# Mutating a minibinder against a bacterial cytochrome c domain protein

The target is a bacterial protein containing a cytochrome c domain.

Target sequence: MYLFYESEEIFMKKLTMYALLATSSLLASHSALAAGDKDKGKQLFQICANCHGEKARGNSDTKAPQLAGQYDWYLITQLKNFKAGIRGSDPKDINGATMRPMAMTLADDQAIEDVVAYITSMKPVKH

The site is largely helical, with Ile47, Asn50 and Cys51 in one stretch and Thr98, Pro101, Met104 and Thr105 in another. A 65-residue minibinder faces it with helices 2 and 3.

Starting binder: MEELIERLKKSKAGMGRAIALALELFMKQYKGASEERRRRIIESMAVLMRIGRRILEEEEAEANQ

Computed backbone of the complex, before any changes:
């Protein structure tokens, strides 16, 4: 009787410990992306500015569209699509094929968050 | 590589100057990158070098007219 009860209690404590360890591992493994850091984003944007303009207002000479005023979720999605090759892999798409390696300069998702935070802090131009 | 970068830094085209900066950044990132990321860096640099050479060739042709 006691041996069976104690075995059950020890087993349940092991399951609880595994659940707590698994929870801790998941939290550590899923280190949340920090909100975008505009100062790091400004540094990252220096490459982009040569084509998109210092204020992200675009430039028809480089075929680089205005990014200022764009939704942050759209900018994030497009940068991820370029990095993954969903956009910019077809050589007939000259501008996309050029933009893809530029997106690859953003080493990870945090860099994407940072540059997007900087871009969305800027105001678009209106006619 | 360094010669191409220096020529691109002096490009009149914003795309040329952007390529120069991207190539420099890739060279710095290459050192600490995983094997898979290193392959993608090399692929990206190859594309940028091809575009950069074309830009410089076009600028040279324009200057000779």
């Amino acid at each position: 009787m006691y041996l069976f009860y104690e075995s059950e209690e020890i087993f349940m404590k092991k399951l609880t410990m595994y659940a707590l360890l698994a929870t801790s591992s998941l939290l550590a493994s899923h280190s949340a992306l920090a909100a975008g850091d505009k100062d790091k984003g400004k540094q990252l944007f220096q490459i982009c500015a040569n084509c998109h303009g210092e204020k992200a207002r675009g430039n028809s000479d480089t075929k680089a569209p205005q990014l200022a005023g764009q939704y942050d979720w759209y900018l994030i999605t497009q940068l991820k699509n370029f990095k993954a090759g969903i956009r910019g892999s077809d050589p007939k798409d000259i501008n996309g094929a050029t933009m893809r390696p530029m997106a690859m300069t953003l080493a990870d998702d945090q860099a994407i968050e940072d540059v997007v935070a900087y871009i969305t802090s800027m105001k678009p131009v209106k006619h | 590589m360094e010669e191409l970068i220096e020529r691109l830094k002096k490009s009149k085209a914003g795309m040329g100057r952007a390529i120069a900066l991207a190539l420099e950044l890739f060279m710095k990132q290459y050192k600490g990158a995983s094997e898979e990321r290193r392959r993608r860096i090399i692929e990206s640099m190859a594309v940028l070098m091809r575009i950069g050479r074309r830009i410089l060739e076009e600028e040279e042709a324009e200057a000779n007219q």

All structures and outcomes here are computed, and no affinity is measured. Each round mutates the baseline, the best binder so far.

## Phe26→Thr

The binder's Phe26, on helix 2, rests against target Met104 and Thr105. I'd call Phe26→Thr a predicted loser for binding. No reliable pose emerges, perhaps because a small polar side chain cannot cover what the ring covers.

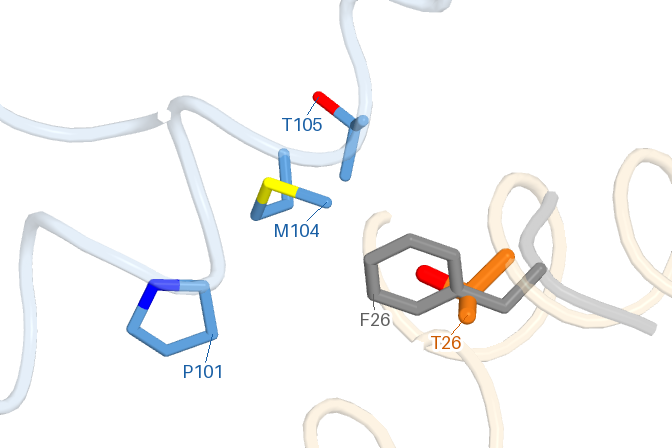
Phe26→Thr near target Pro101, Met104 and Thr105, with the old side chain gray, the new one orange and target residues blue. Throughout, dashed lines are the polar contacts of just the one model drawn; the description keeps to bonds found in a majority of the models.

## Ala18→Leu

Ala18, also on helix 2, sits against target Asn50. The Ala18→Leu variant shows reduced binding in the model. Its placement is uncertain, and I suspect leucine is too bulky here.

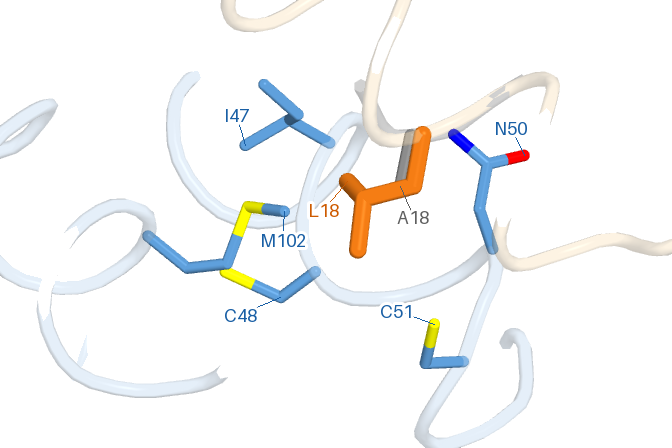
Ala18→Leu with target Ile47, Cys48, Asn50, Cys51 and Met102.

## Phe26→Val

Valine replaces the ring that lies on target Met104 and Thr105. For Phe26→Val, predicted binding deteriorates. Again there is no dependable pose, which suggests that hydrophobicity without reach is insufficient.

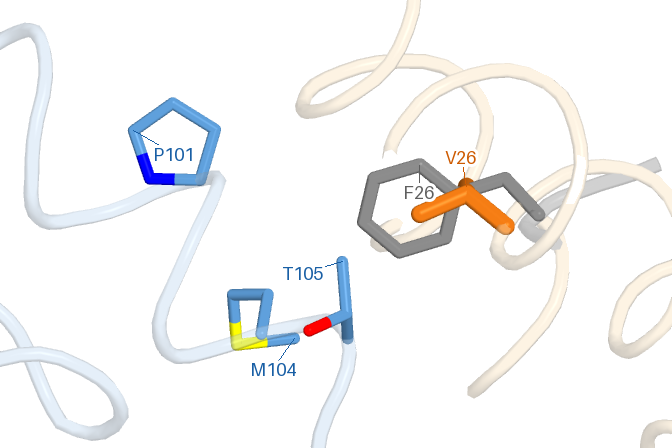
Phe26→Val overlaid on the baseline pose, near target Pro101, Met104 and Thr105.

## Leu25→Ala

Leu25, on helix 2, contacts target Ile47 and Thr105. The predicted effect of Leu25→Ala is that binding gets stronger, and this variant becomes the baseline.

Alanine only grazes target Ile47 and Asn50, but the binder repositions. Its Phe26 gains target Ile47, Ile19 gains Thr98, and Ala18 trades Asn50 for Thr62. Binder Met15 leaves target Cys51, and Leu21 leaves Ile47. Removing bulk may let the helix settle more comfortably.

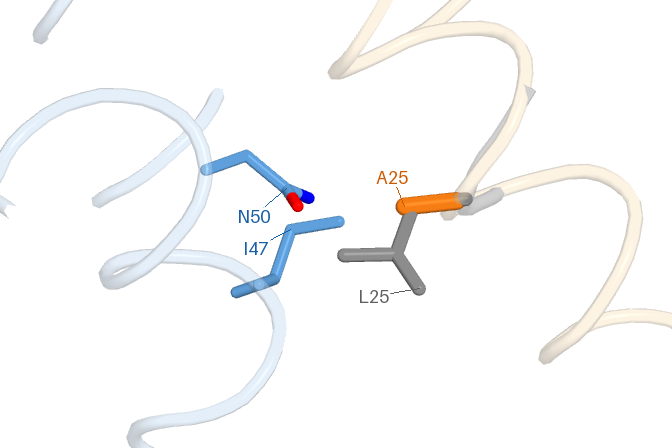
Leu25→Ala by target Ile47 and Asn50, with the old binder overlaid on the new pose.

## Val47→Leu

The binder's Val47, on helix 3, touches target Pro101. With Val47→Leu, predicted binding holds about steady. Leucine also reaches target Met104, while binder Arg37 loses a hydrogen bond to the target's Thr105 backbone. The two effects may cancel, and valine stays.

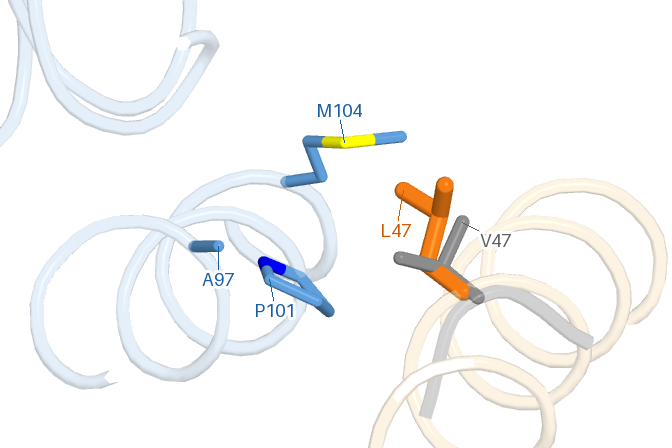
Val47→Leu with target Ala97, Pro101 and Met104.

## Leu21→Tyr

Leu21, on helix 2, now leans on target Asn50. I'd call Leu21→Tyr roughly neutral for predicted binding, so leucine remains. Tyrosine merely brushes Asn50, suggesting that this contact contributes little in the current pose.

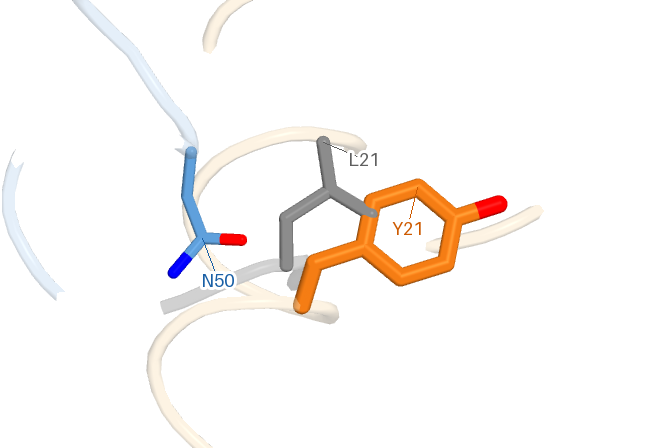
Leu21→Tyr beside target Asn50.

## Gly14→His/Phe26→Gln

On helix 2, Gly14 skims target Asp61 and Thr62, while Phe26 lies against target Ile47, Met102 and Thr105. The Gly14→His/Phe26→Gln variant shows sharply reduced binding in the model, and it cannot be placed with confidence. Losing the ring fits the earlier results, but histidine's share cannot be separated out.

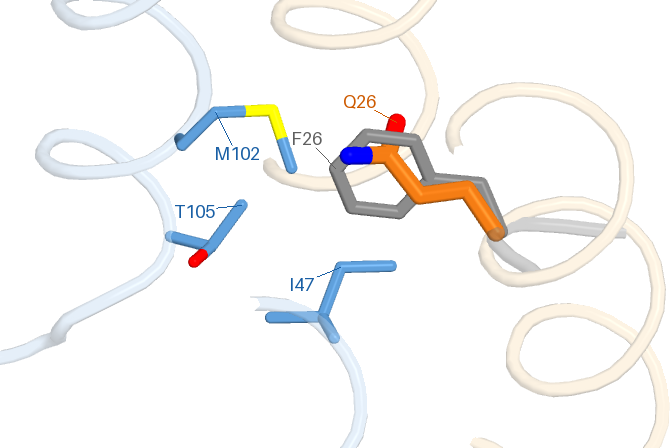
Phe26→Gln overlaid on the baseline pose, near target Ile47, Met102 and Thr105.

## Ala18→Arg

In this baseline, Ala18 contacts target Thr62. For Ala18→Arg, predicted binding deteriorates severely. No convincing pose is found, plausibly because a long, charged side chain is hard to accommodate where a methyl group fits.

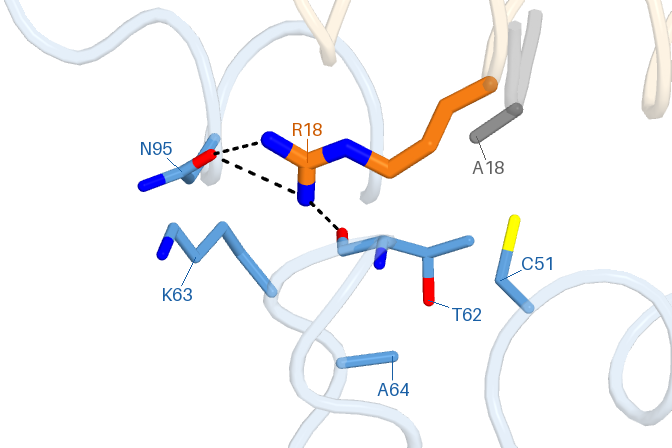
Ala18→Arg among target Cys51, Thr62, Lys63, Ala64 and Asn95.

## Ala18→Met

The same alanine against target Thr62 becomes a flexible, uncharged methionine. The expected effect of Ala18→Met is that binding gets weaker. Methionine keeps Thr62 and adds target Cys51, so the contacts alone don't explain the loss. Taken with leucine and arginine, it suggests that space is limited.

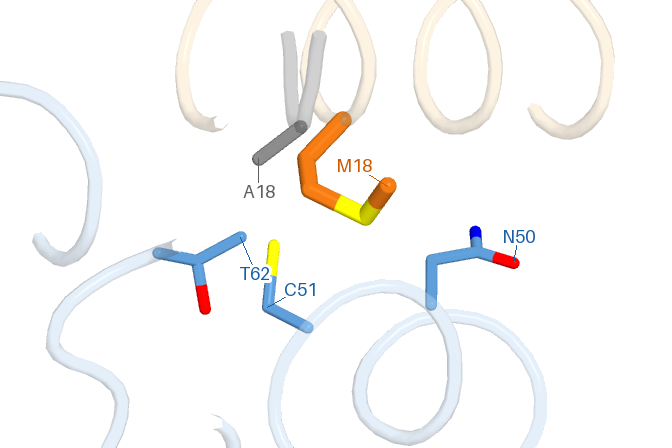
Ala18→Met with target Asn50, Cys51 and Thr62.

## Arg40→Tyr

Arg40, on helix 3, rests on Ala107 in a target loop. With Arg40→Tyr, predicted binding weakens. Tyrosine lies against target Met104 instead, and its rigid ring may fit this spot less well than a flexible chain.

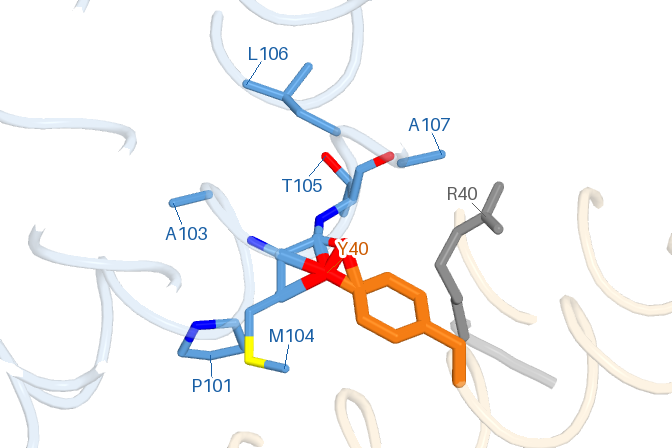
Arg40→Tyr with target Pro101, Ala103, Met104, Thr105, Leu106 and Ala107.

## Met15→Asp

Met15, on helix 2, contacts target Asn95 and Thr98. I'd call Met15→Asp a heavy loser for predicted binding.

The binder shifts, and aspartate forms a salt bridge with target Arg100 and touches Met104. Binder Ala18 and Ile19 lose target Thr62 and Thr98, and Arg37 loses its hydrogen bond to the Thr105 backbone. The new charge pair apparently cannot repay that disruption.

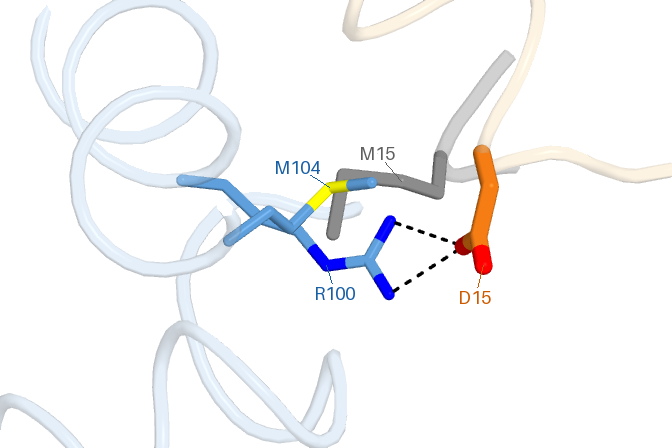
Met15→Asp by target Arg100 and Met104, with the old binder overlaid on the new pose.

## Phe26→Tyr

This adds a hydroxyl to the ring lying against target Ile47, Met102 and Thr105. The Phe26→Tyr variant shows reduced binding in the model.

Tyrosine hydrogen-bonds to the target backbone at Pro101 and Thr105 and contacts Met104 and Thr105. The pose moves: binder Met15, Leu21 and Gln29 pick up contacts, while Ala18, Ile19 and Arg37 give some up. Satisfying the hydroxyl may cost more than it returns.

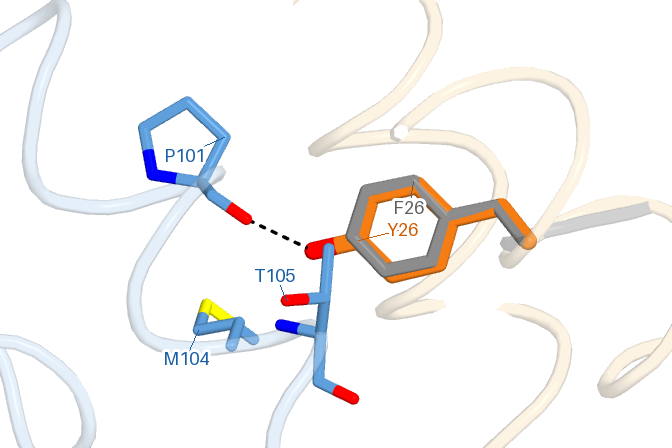
Phe26→Tyr by target Pro101, Met104 and Thr105, with the old binder overlaid on the new pose.

## Arg17→Gln

Arg17, on helix 2, forms a salt bridge with target Asp61. For Arg17→Gln, modelled binding deteriorates. Neutral glutamine just brushes target Asn50, and the binder slides, with its Phe26 moving from target Ile47 to Met104 and its Ala18 and Ile19 losing their partners. The bridge may help anchor the baseline pose.

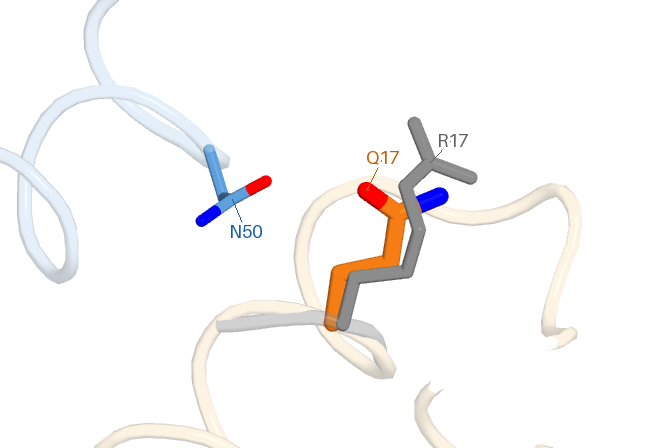
Arg17→Gln near target Asn50, with the old binder overlaid on the new pose.

## Leu21→Val/Arg54→Tyr

Leu21 touches target Asn50, and Arg54, on helix 3, hydrogen-bonds to the target's Pro91 backbone. The predicted effect of Leu21→Val/Arg54→Tyr is that binding gets weaker. Valine keeps Asn50, while tyrosine exchanges the hydrogen bond for contact with target Ile94. That exchange could be the cost, but neither mutation is tested alone.

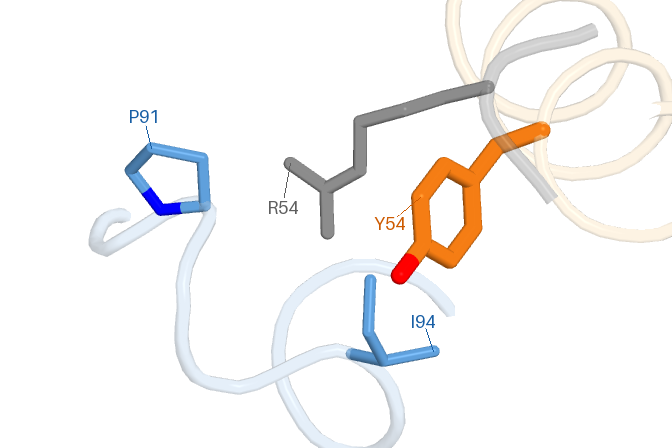
Arg54→Tyr with target Pro91 and Ile94.

## Arg40→His

Histidine replaces the arginine resting on target Ala107. With Arg40→His, predicted binding weakens greatly. Histidine scarcely reaches target Met104; binder Ala25 gains target Ile47, but Ile19 loses Thr98. A ring again seems ill-suited here, though these modest changes hardly explain so large a drop.

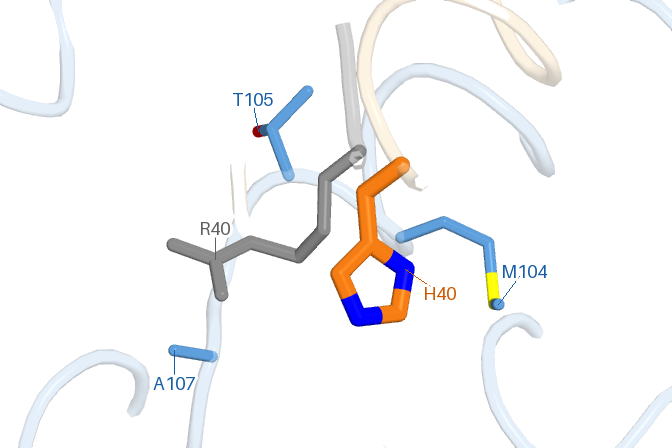
Arg40→His with target Met104, Thr105 and Ala107.

## Arg40→Glu/Ala46→Arg

Both positions are on helix 3, where Arg40 contacts target Ala107 and Ala46 has no consistent partner. I'd call Arg40→Glu/Ala46→Arg a big winner for predicted binding, and it becomes the baseline.

Glutamate lies against target Met104, while Arg46 makes no lasting target contact. The pose shifts: binder Met15 regains target Cys51, Leu21 regains Ile47, and Phe26 moves from Ile47 to Met104. Binder Ala18 and Ile19 release target Thr62 and Thr98.

In the starting design, Arg40 sits close to target Arg100, so an acid may suit this neighborhood better. Arg46 might instead help by stabilizing its helix. Neither is isolated, so the credit belongs to the pair.

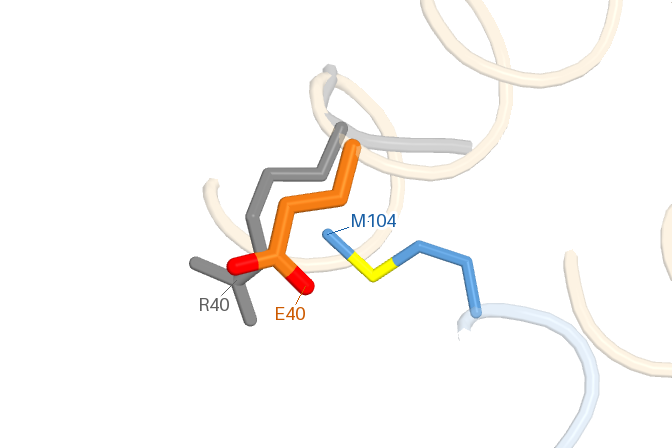
Arg40→Glu against target Met104, with the old binder overlaid on the new pose.

## What this target wants

The best design carries Leu25→Ala/Arg40→Glu/Ala46→Arg. It has a confidently modelled interface and is predicted to bind far better than the start.

Final binder: MEELIERLKKSKAGMGRAIALALEAFMKQYKGASEERRREIIESMRVLMRIGRRILEEEEAEANQ

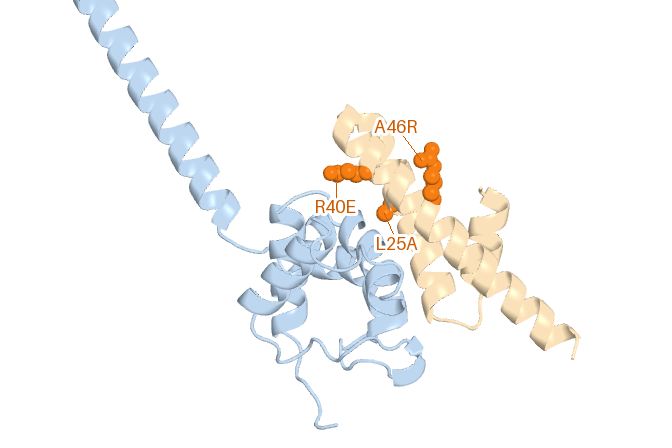
The final complex, with the target pale blue, the binder pale orange and the mutated side chains as orange spheres.

The predictions favor a largely hydrophobic face. On binder helix 2, Met15 covers target Cys51 and Thr98, Leu21 meets Ile47, and Phe26 covers Met104 and Thr105. On helix 3, Ser44, Val47 and Leu48 surround target Pro101, with Leu48 also reaching Met102 and Ile51 resting on Thr98. Binder Gln29 and Arg37 hydrogen-bond to the target backbone at Thr105 and Met104 respectively, although Arg37 remains near the like-charged target Lys83.

On the binder, the models prefer phenylalanine at 26, alanine at 18 and 25, and Glu40 paired with Arg46. In the Leu25→Ala background they tolerate tyrosine at 21 or leucine at 47, and prefer arginine to glutamine at 17. They disfavor bulk at 18, aspartate at 15, rings at 40, and smaller or more polar side chains at 26.